# Mutating a nanobody against a Streptomyces inorganic diphosphatase

The target is a Streptomyces inorganic diphosphatase, or possibly one domain of it: MPRIKVEVESTIGSSIGRHGGPESTEHDAPSRAGGWPVGEGCAQDTLGEDGRSVRTMVLMQDPARPGDEVSAWPVAVLHLSDGRLDLDEVVCVAEAEPFVDLVDLADLGRWHAEPAAWAAALGRLSPGSTCQVMGCGSRKEADRLVADAQHTYLQLTGCMD

The starting binder is a nanobody (VHH): EVQLVESGGGLVQPGGSLRLSCAASGFISSILAMAWYRQAPGKGRELVAGIANGVLTEYADSVKGRFTISRDNAKNTLYLQMNSLRPEDTAVYYCAAGETSNLREKYLDHWGQGTLVTVSS

In silico complex, binder last:
């Protein structure tokens, strides 16, 4: 399965746990004790239906700095709306041993059966957020969304050859 | 093709209850999202409740706590239990389905004919 390149804009914490790891130090990173860091950013060389690069979250073993490039593969897609802005956000995992068994939407369901709950565990849906989950998709749908956006990007930049 | 047939609409007093059903038939193995939308006179369609990938349930804020969506996979039937009905719930209710997990209207390609719900004294 093809990996994608994610440009990380920020790293946040999650409650997707390492479950009592020996971590005792961190600096300004938003990762919580017992939770894996999550990179927020976009998939490189993509253009979505909204005219922007495809938004991504990437579950990572180590925090990334703004501008870092992370190789990851899609696992799912979240369809979000706040009543004014519709967003599709691709959930990815970095290639790392803790994540080898996270390959599709069903594996996120092991954390929480409801998509809003595992999205919140990833740090996406803050308490008090007006953002609502308007659906969630499998890896197959996430891969298709990214591939379509890559194709659109290439058509507009003339880099099809 | 997918066919969707709604039933269960009618006239009810404020505070009353109704249960809408949507029977799905045809090539339904590709359906990843099902939803109830409603349209009041002179208004656009709005999402009432939806199920994506068989597990996500989502509700409009105006119906949370009063309406419950459910699906009987053996019967391929989507339900909407509507409790504590209010006059502002008066609308034509549509069952919709799509081949993606997206509950937004533009991604739902299959629509029923609608069933009228009128809430009035």
């Amino acid at each position: 399965m093809p990996r994608i390149k994610v440009e990380v804009e920020s790293t946040i914490g999650s409650s997707i746990g390492r479950h009592g790891g020996p971590e005792s130090t961190e600096h300004d990173a938003p990762s919580r004790a017992g939770g894996w860091p999550v990179g927020e950013g976009c998939a490189q060389d993509t253009l979505g239906e909204d005219g922007r690069s495809v938004r991504t979250m990437v579950l990572m073993q180590d925090p990334a700095r703004p501008g870092d490039e992370v190789s990851a593969w899609p696992v799912a897609v979240l369809h979000l709306s706040d009543g004014r802005l519709d967003l599709d956000e691709v959930v990815c995992v970095a290639e790392a041993e803790p994540f080898v068994d996270l390959v599709d939407l069903a594996d996120l369901g092991r954390w929480h059966a409801e998509p809003a709950a595992w999205a919140a565990a990833l740090g996406r849906l803050s308490p008090g957020s007006t953002c609502q989950v308007m659906g969630c998709g499998s890896r197959k749908e996430a891969d298709r969304l990214v591939a379509d956006a890559q194709h659109t990007y290439l058509q507009l930049t003339g880099c099809m050859d | 093709e997918v066919q969707l047939v709604e039933s269960g609409g009618g006239l009810v007093q404020p505070g009353g209850s109704l249960r809408l059903s949507c029977a799905a038939s045809g090539f339904i193995s590709s359906i990843l999202a099902m939803a109830w939308y409603r349209q009041a006179p002179g208004k656009g369609r709005e999402l009432v409740a939806g199920i994506a990938n068989g597990v996500l349930t989502e509700y409009a804020d105006s119906v949370k706590g009063r309406f419950t969506i459910s699906r009987d996979n053996a019967k391929n039937t989507l339900y909407l239990q509507m409790n504590s009905l209010r006059p502002e719930d008066t609308a034509v209710y549509y069952c919709a389905a799509g081949e993606t997990s997206n509950l937004r209207e533009k991604y739902l390609d299959h629509w029923g004919q609608g069933t009228l719900v009128t809430v009035s004294s």

The site considered here includes the target's strand residues His79, Ser81 and Val133 to Gly137. Around them lie a loop bearing Arg84, Asp86 and Asp88, and the helical residues Leu105, Pro115 and Glu141. Numbering runs sequentially along each chain and follows no antibody scheme.

All structures and changes in binding come from computation, not experiment. Each trial is compared with the current lead, the best design so far.

## Trial 1: N102D/L103F

In the binder's CDR3, Asn102 becomes an acidic aspartate and Leu103 an aromatic phenylalanine. The starting design has no reliable pose, so neither original residue has known partners. The pair is predicted to bind worse and is dropped. The variant cannot be placed reliably either, leaving the loss unexplained.

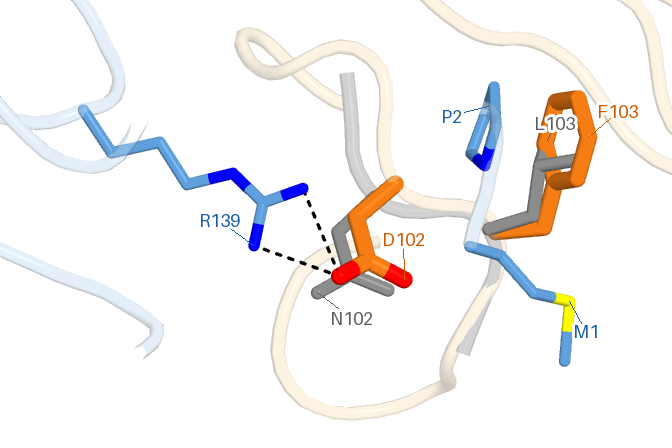
N102D/L103F, with the old binder laid onto the new pose, showing old side chains in gray, new ones in orange, and target Met1, Pro2 and Arg139 in blue. Throughout, dashed lines are the polar contacts of just the one model drawn; a bond that most other predictions lack is treated as absent in the text.

## Trial 2: S101V

CDR3 Ser101, also without defined contacts, becomes a branched, nonpolar valine. Predicted affinity decreases, and serine stays. The pose remains too uncertain to suggest why.

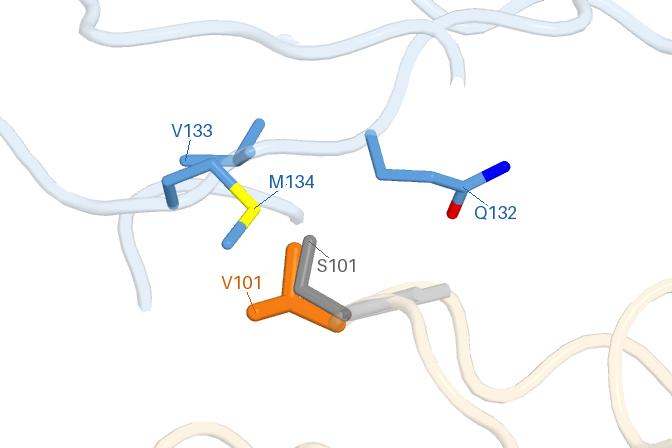
S101V with target Gln132, Val133 and Met134, the old binder laid onto the new pose.

## Trial 3: A52S

This mutation adds a hydroxyl to CDR2 Ala52, which has no assignable partner. The result is a large predicted gain, and the variant becomes the current lead.

The nanobody now adopts a well-defined pose, with Ser52 hydrogen-bonded to the backbone of target Cys136. An exposed strand offers backbone groups that a short polar side chain can satisfy, and this bond plausibly helps fix the binder in place.

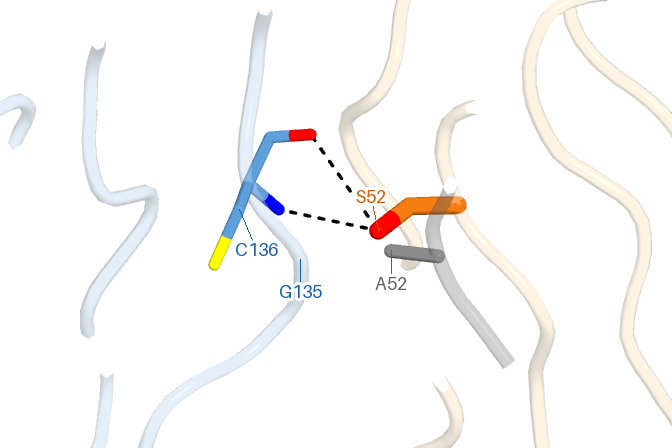
A52S beside target Gly135 and Cys136.

## Trial 4: S52W

Tryptophan replaces Ser52, the binder's link to the backbone of target Cys136. This is predicted to destabilize the complex greatly, so serine is kept. The pose becomes uncertain, probably because the indole is too bulky to sit where the hydroxyl meets the strand.

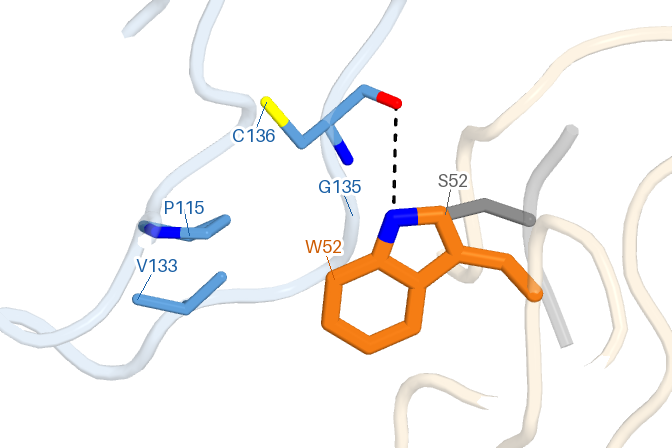
S52W with target Pro115, Val133, Gly135 and Cys136.

## Trial 5: N53Y/S101M

CDR2 Asn53 becomes tyrosine and CDR3 Ser101 becomes methionine. In the current lead, both hydrogen-bond to the backbone of target Cys136. Ser101 also bonds to target His79, Glu141 and the Gly137 backbone.

The variant is predicted to bind far worse and is set aside. It has no dependable pose. Larger side chains may disrupt the polar network along the strand, though neither mutation can be blamed alone.

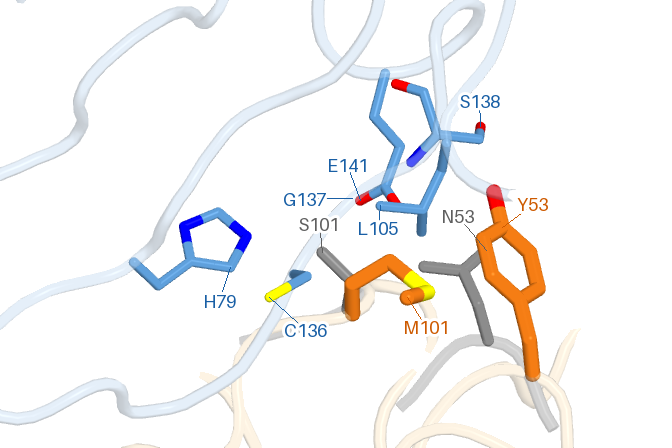
N53Y/S101M laid onto the earlier design's pose, with target His79, Leu105, Cys136, Gly137 and Glu141.

## Trial 6: E58D/S101F

CDR2 Glu58, which rests against target Val133, shortens to aspartate. Phenylalanine replaces Ser101, the partner of target His79 and Glu141. Predicted affinity decreases sharply, leaving the current lead unchanged. No clear binding mode emerges. Crowding at 101 is a plausible cause, but the shorter acid could also contribute.

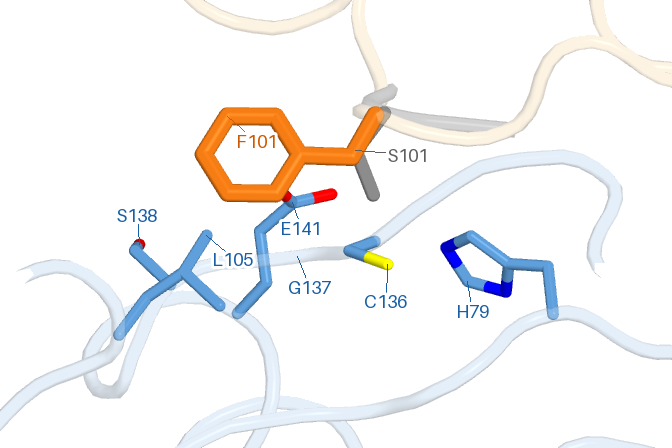
S101F laid onto the earlier design's pose, among target His79, Cys136, Gly137 and Glu141.

## Trial 7: L103H

Histidine replaces CDR3 Leu103, which lies against target Met134 and Gly135 and pairs its backbone with that of Met134. A large predicted loss follows, and leucine remains.

The binder no longer settles on the site. Histidine could in principle make the same backbone hydrogen bond, so the likelier problem is a rigid, polar ring against a nonpolar methionine.

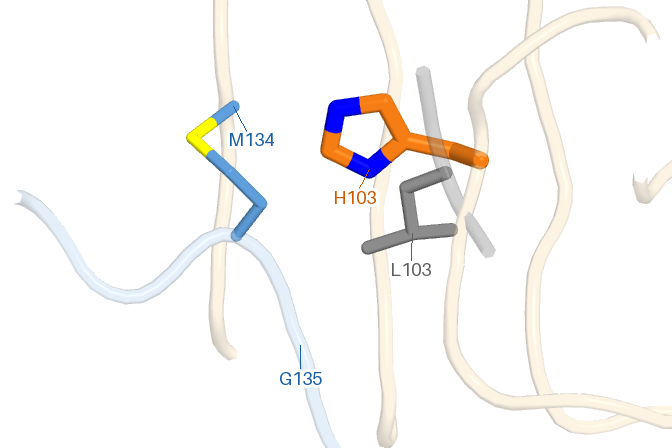
L103H next to target Met134 and Gly135.

## Trial 8: L56E/E58R

In CDR2, Leu56 contacts target Leu105 and Cys136, while Glu58 contacts target Val133. They become glutamate and arginine, respectively. Together the mutations are predicted to destabilize the complex severely, and neither is kept.

The pose is unresolved. Burying a charge at 56 among hydrophobic neighbours would be costly, although its effect cannot be separated from the charge reversal at 58.

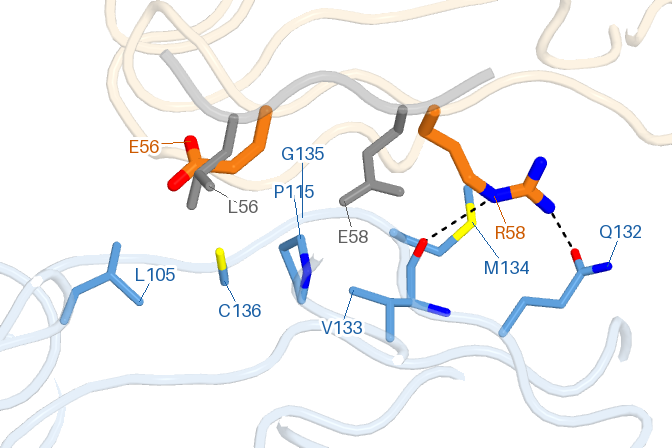
L56E/E58R with target Leu105, Pro115, Val133 and Cys136.

## Trial 9: K106L

CDR3 Lys106, which has no persistent contact with the target in the current lead, becomes leucine. The variant is predicted to bind much worse and is discarded.

Its placement is uncertain, and direct contacts do not explain the loss. The lysine may support the shape of CDR3 or provide attraction toward target Asp86.

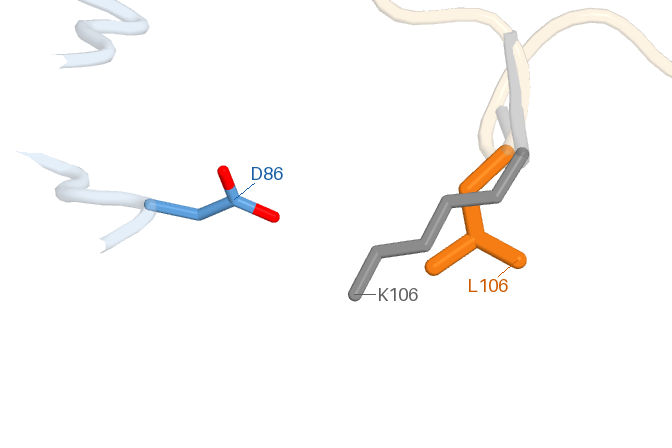
K106L laid onto the earlier design's pose, with target Asp86.

## Trial 10: S101H/R104F

Histidine replaces Ser101, with its hydrogen bonds to target His79, Glu141 and the strand backbone. Phenylalanine replaces CDR3 Arg104, which lies against target Met134 and Asp86 and forms a salt bridge with the latter.

The predicted loss is large, so the current lead stands. No trustworthy pose remains. Phenylalanine cannot form the salt bridge and histidine may crowd position 101, so either or both could be responsible.

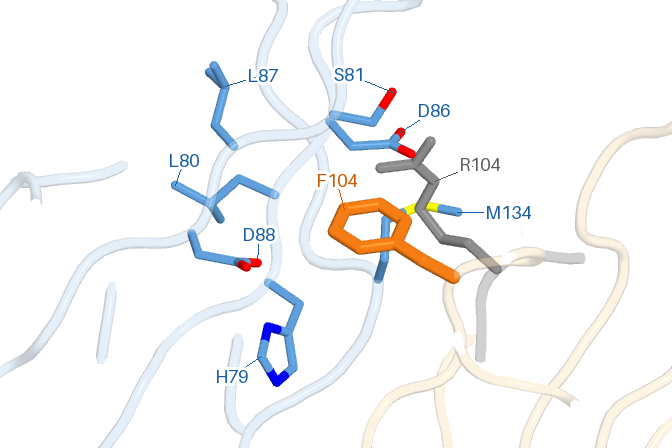
R104F with target His79, Ser81, Asp86, Asp88 and Met134.

## Trial 11: S52I

Binder Ser52, bonded to the backbone of target Cys136, now becomes isoleucine. Predicted affinity decreases steeply, and serine is retained. As with alanine and tryptophan here, the pose is undefined. Taken together, these variants suggest that the position needs both small size and a hydroxyl.

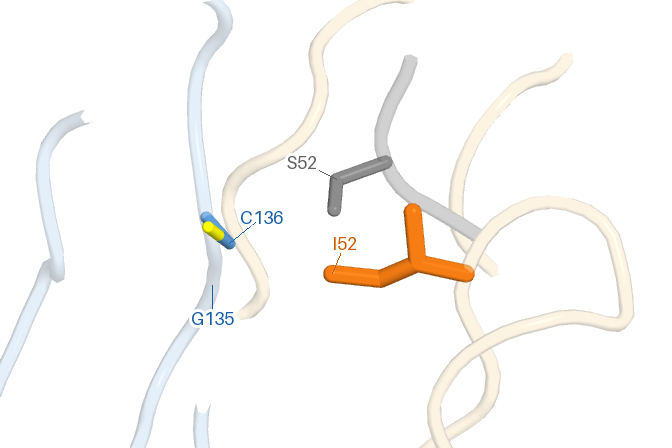
S52I beside target Gly135 and Cys136.

## Trial 12: E58V

Binder Glu58, lying against target Val133, becomes a smaller, uncharged valine. This is predicted to stabilize the complex greatly, and the current lead now carries A52S/E58V.

Val58 only grazes target Gln132 and Val133. Meanwhile, target Gly135 gains contact with binder Leu56 and loses it with Leu103. These modest changes hardly explain so large a gain. The benefit may come from removing a charge beside a nonpolar surface, which would fit the earlier variants with aspartate or arginine here, though both carried another mutation.

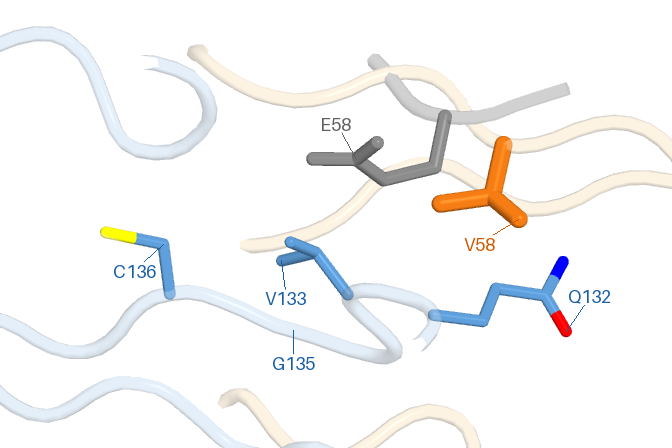
E58V with target Gln132, Val133, Gly135 and Cys136.

## Trial 13: S101G/L103M

Glycine replaces binder Ser101, which at this stage hydrogen-bonds to target His79, Glu141 and the Gly137 backbone. Methionine replaces Leu103, the partner of target Met134. The pair is predicted to bind better, and both mutations join the current lead.

Gly101 gives up serine's hydrogen bonds and only brushes the target. Met103 keeps the backbone bond and packing with target Met134. Binder Arg104 gains a hydrogen bond to the backbone of target Arg84 while losing its packing against Asp86. Glycine may relax the loop, or flexible methionine may fit its neighbour better, but this trial cannot divide the credit.

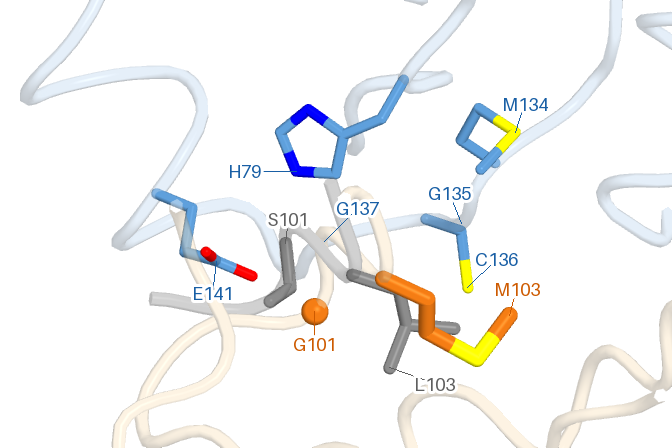
S101G/L103M with target His79, Met134, Gly135, Cys136, Gly137 and Glu141.

## Trial 14: G101Q

Glutamine replaces binder Gly101, which lightly touches target His79, Glu141 and Met134 through Cys136. The outcome is a large predicted loss, and glycine stays.

The pose shifts, with Gln101 merely skimming target Gly135 through Gly137. Binder Arg104 picks up contacts with target His79, Asp86 and the Leu80 backbone. In CDR2, however, Ser52 loses its hold on target Gly135 and Cys136, and Asn53 leaves target Leu105. The longer side chain appears to lever CDR2 away from the strand.

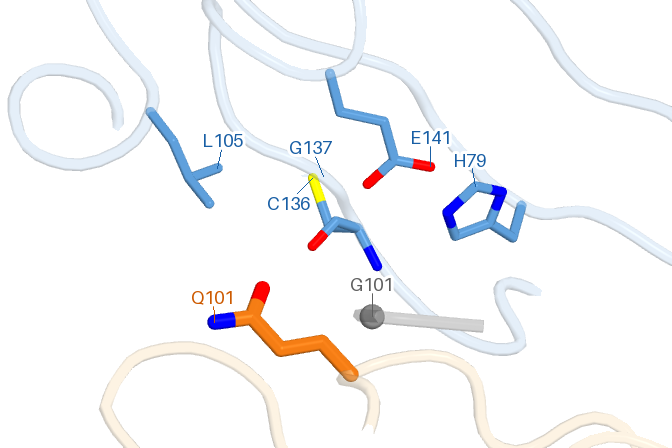
G101Q with target His79, Leu105, Cys136, Gly137 and Glu141.

## Trial 15: N102Y

CDR3 Asn102, which sits against target His79, becomes tyrosine. Predicted affinity decreases, so asparagine is kept.

Tyr102 still meets target His79, reaches Asp86 and hydrogen-bonds to Asp88, but binder Arg104 loses its bond to the backbone of target Arg84. The ring may compete with the arginine for room at this loop. New contacts have to be weighed against those they disturb.

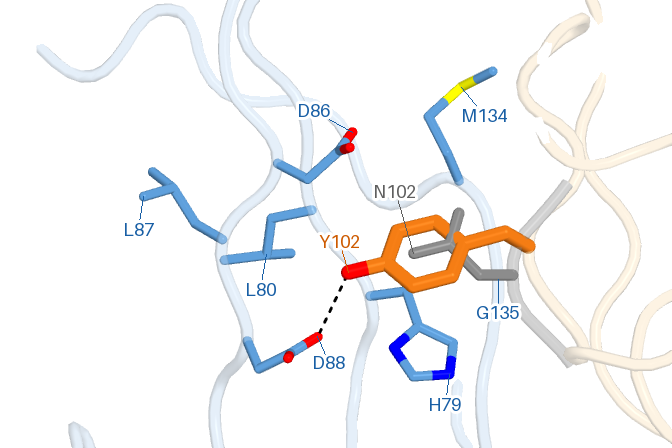
N102Y with target His79, Asp86, Asp88 and Met134.

## Trial 16: G101L

Leucine replaces binder Gly101, in its glancing contact with target His79, Glu141 and the strand around Gly135. This is predicted to destabilize the complex greatly, and the current lead is unchanged. The variant has no reliable pose. Since polar glutamine and nonpolar leucine both fare badly as single mutations, size is the likely problem.

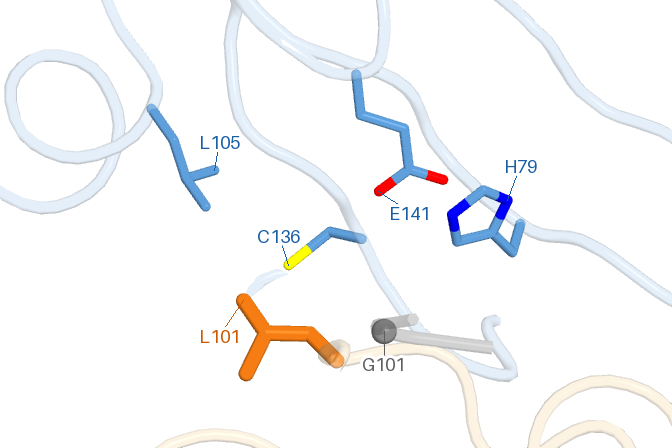
G101L with target His79, Leu105, Cys136 and Glu141.

## The final design: A52S/E58V/S101G/L103M

The best design overall comes from trial 13 and is predicted to bind far better than the start, with a confidently modelled interface.

Its sequence is: EVQLVESGGGLVQPGGSLRLSCAASGFISSILAMAWYRQAPGKGRELVAGISNGVLTVYADSVKGRFTISRDNAKNTLYLQMNSLRPEDTAVYYCAAGETGNMREKYLDHWGQGTLVTVSS

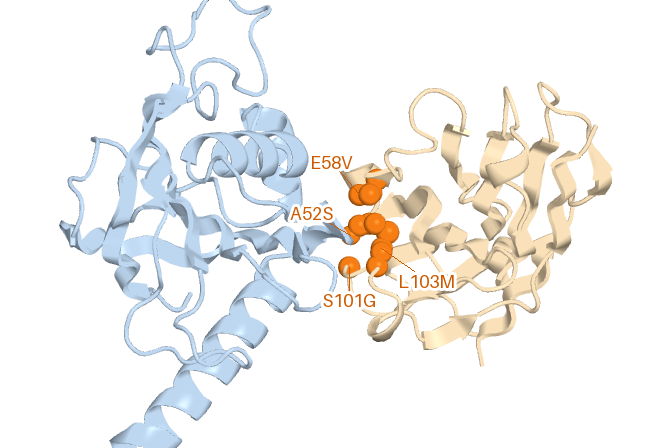
The whole final complex, with the target pale blue, the binder pale orange and the A52S/E58V/S101G/L103M side chains as orange spheres.

## What this target wants from a binder

The predictions favor a close fit along the target strand from Val133 to Gly137. Binder Ser52 and Asn53 hydrogen-bond to the backbone of target Cys136, and a small hydroxyl-bearing residue at 52 has the clearest support. Beside them, nonpolar side chains suit the surface: binder Val55 and Leu56 together cover target Leu105, Pro115, Gly135 and Cys136, while an uncharged valine at 58 meets target Val133.

Target Met134 is flanked by the binder's framework Leu47 and by position 103, where leucine or methionine serves. Binder Asn102 rests on target His79, and position 101 is best kept very small. At the target's acidic loop, the final model favors basic and hydrogen-bonding residues. Binder Arg104 and Lys106 form salt bridges with target Asp86, Tyr107 hydrogen-bonds to it, and Arg104 also bonds to target Ser81 and the Arg84 backbone.

The predictions disfavor bulk at binder positions 52 and 101, tyrosine at 102, histidine at 103 and leucine at 106. Tyrosine at 53, a charge at 56 and removal of Arg104 also look risky, although each appears only alongside another mutation.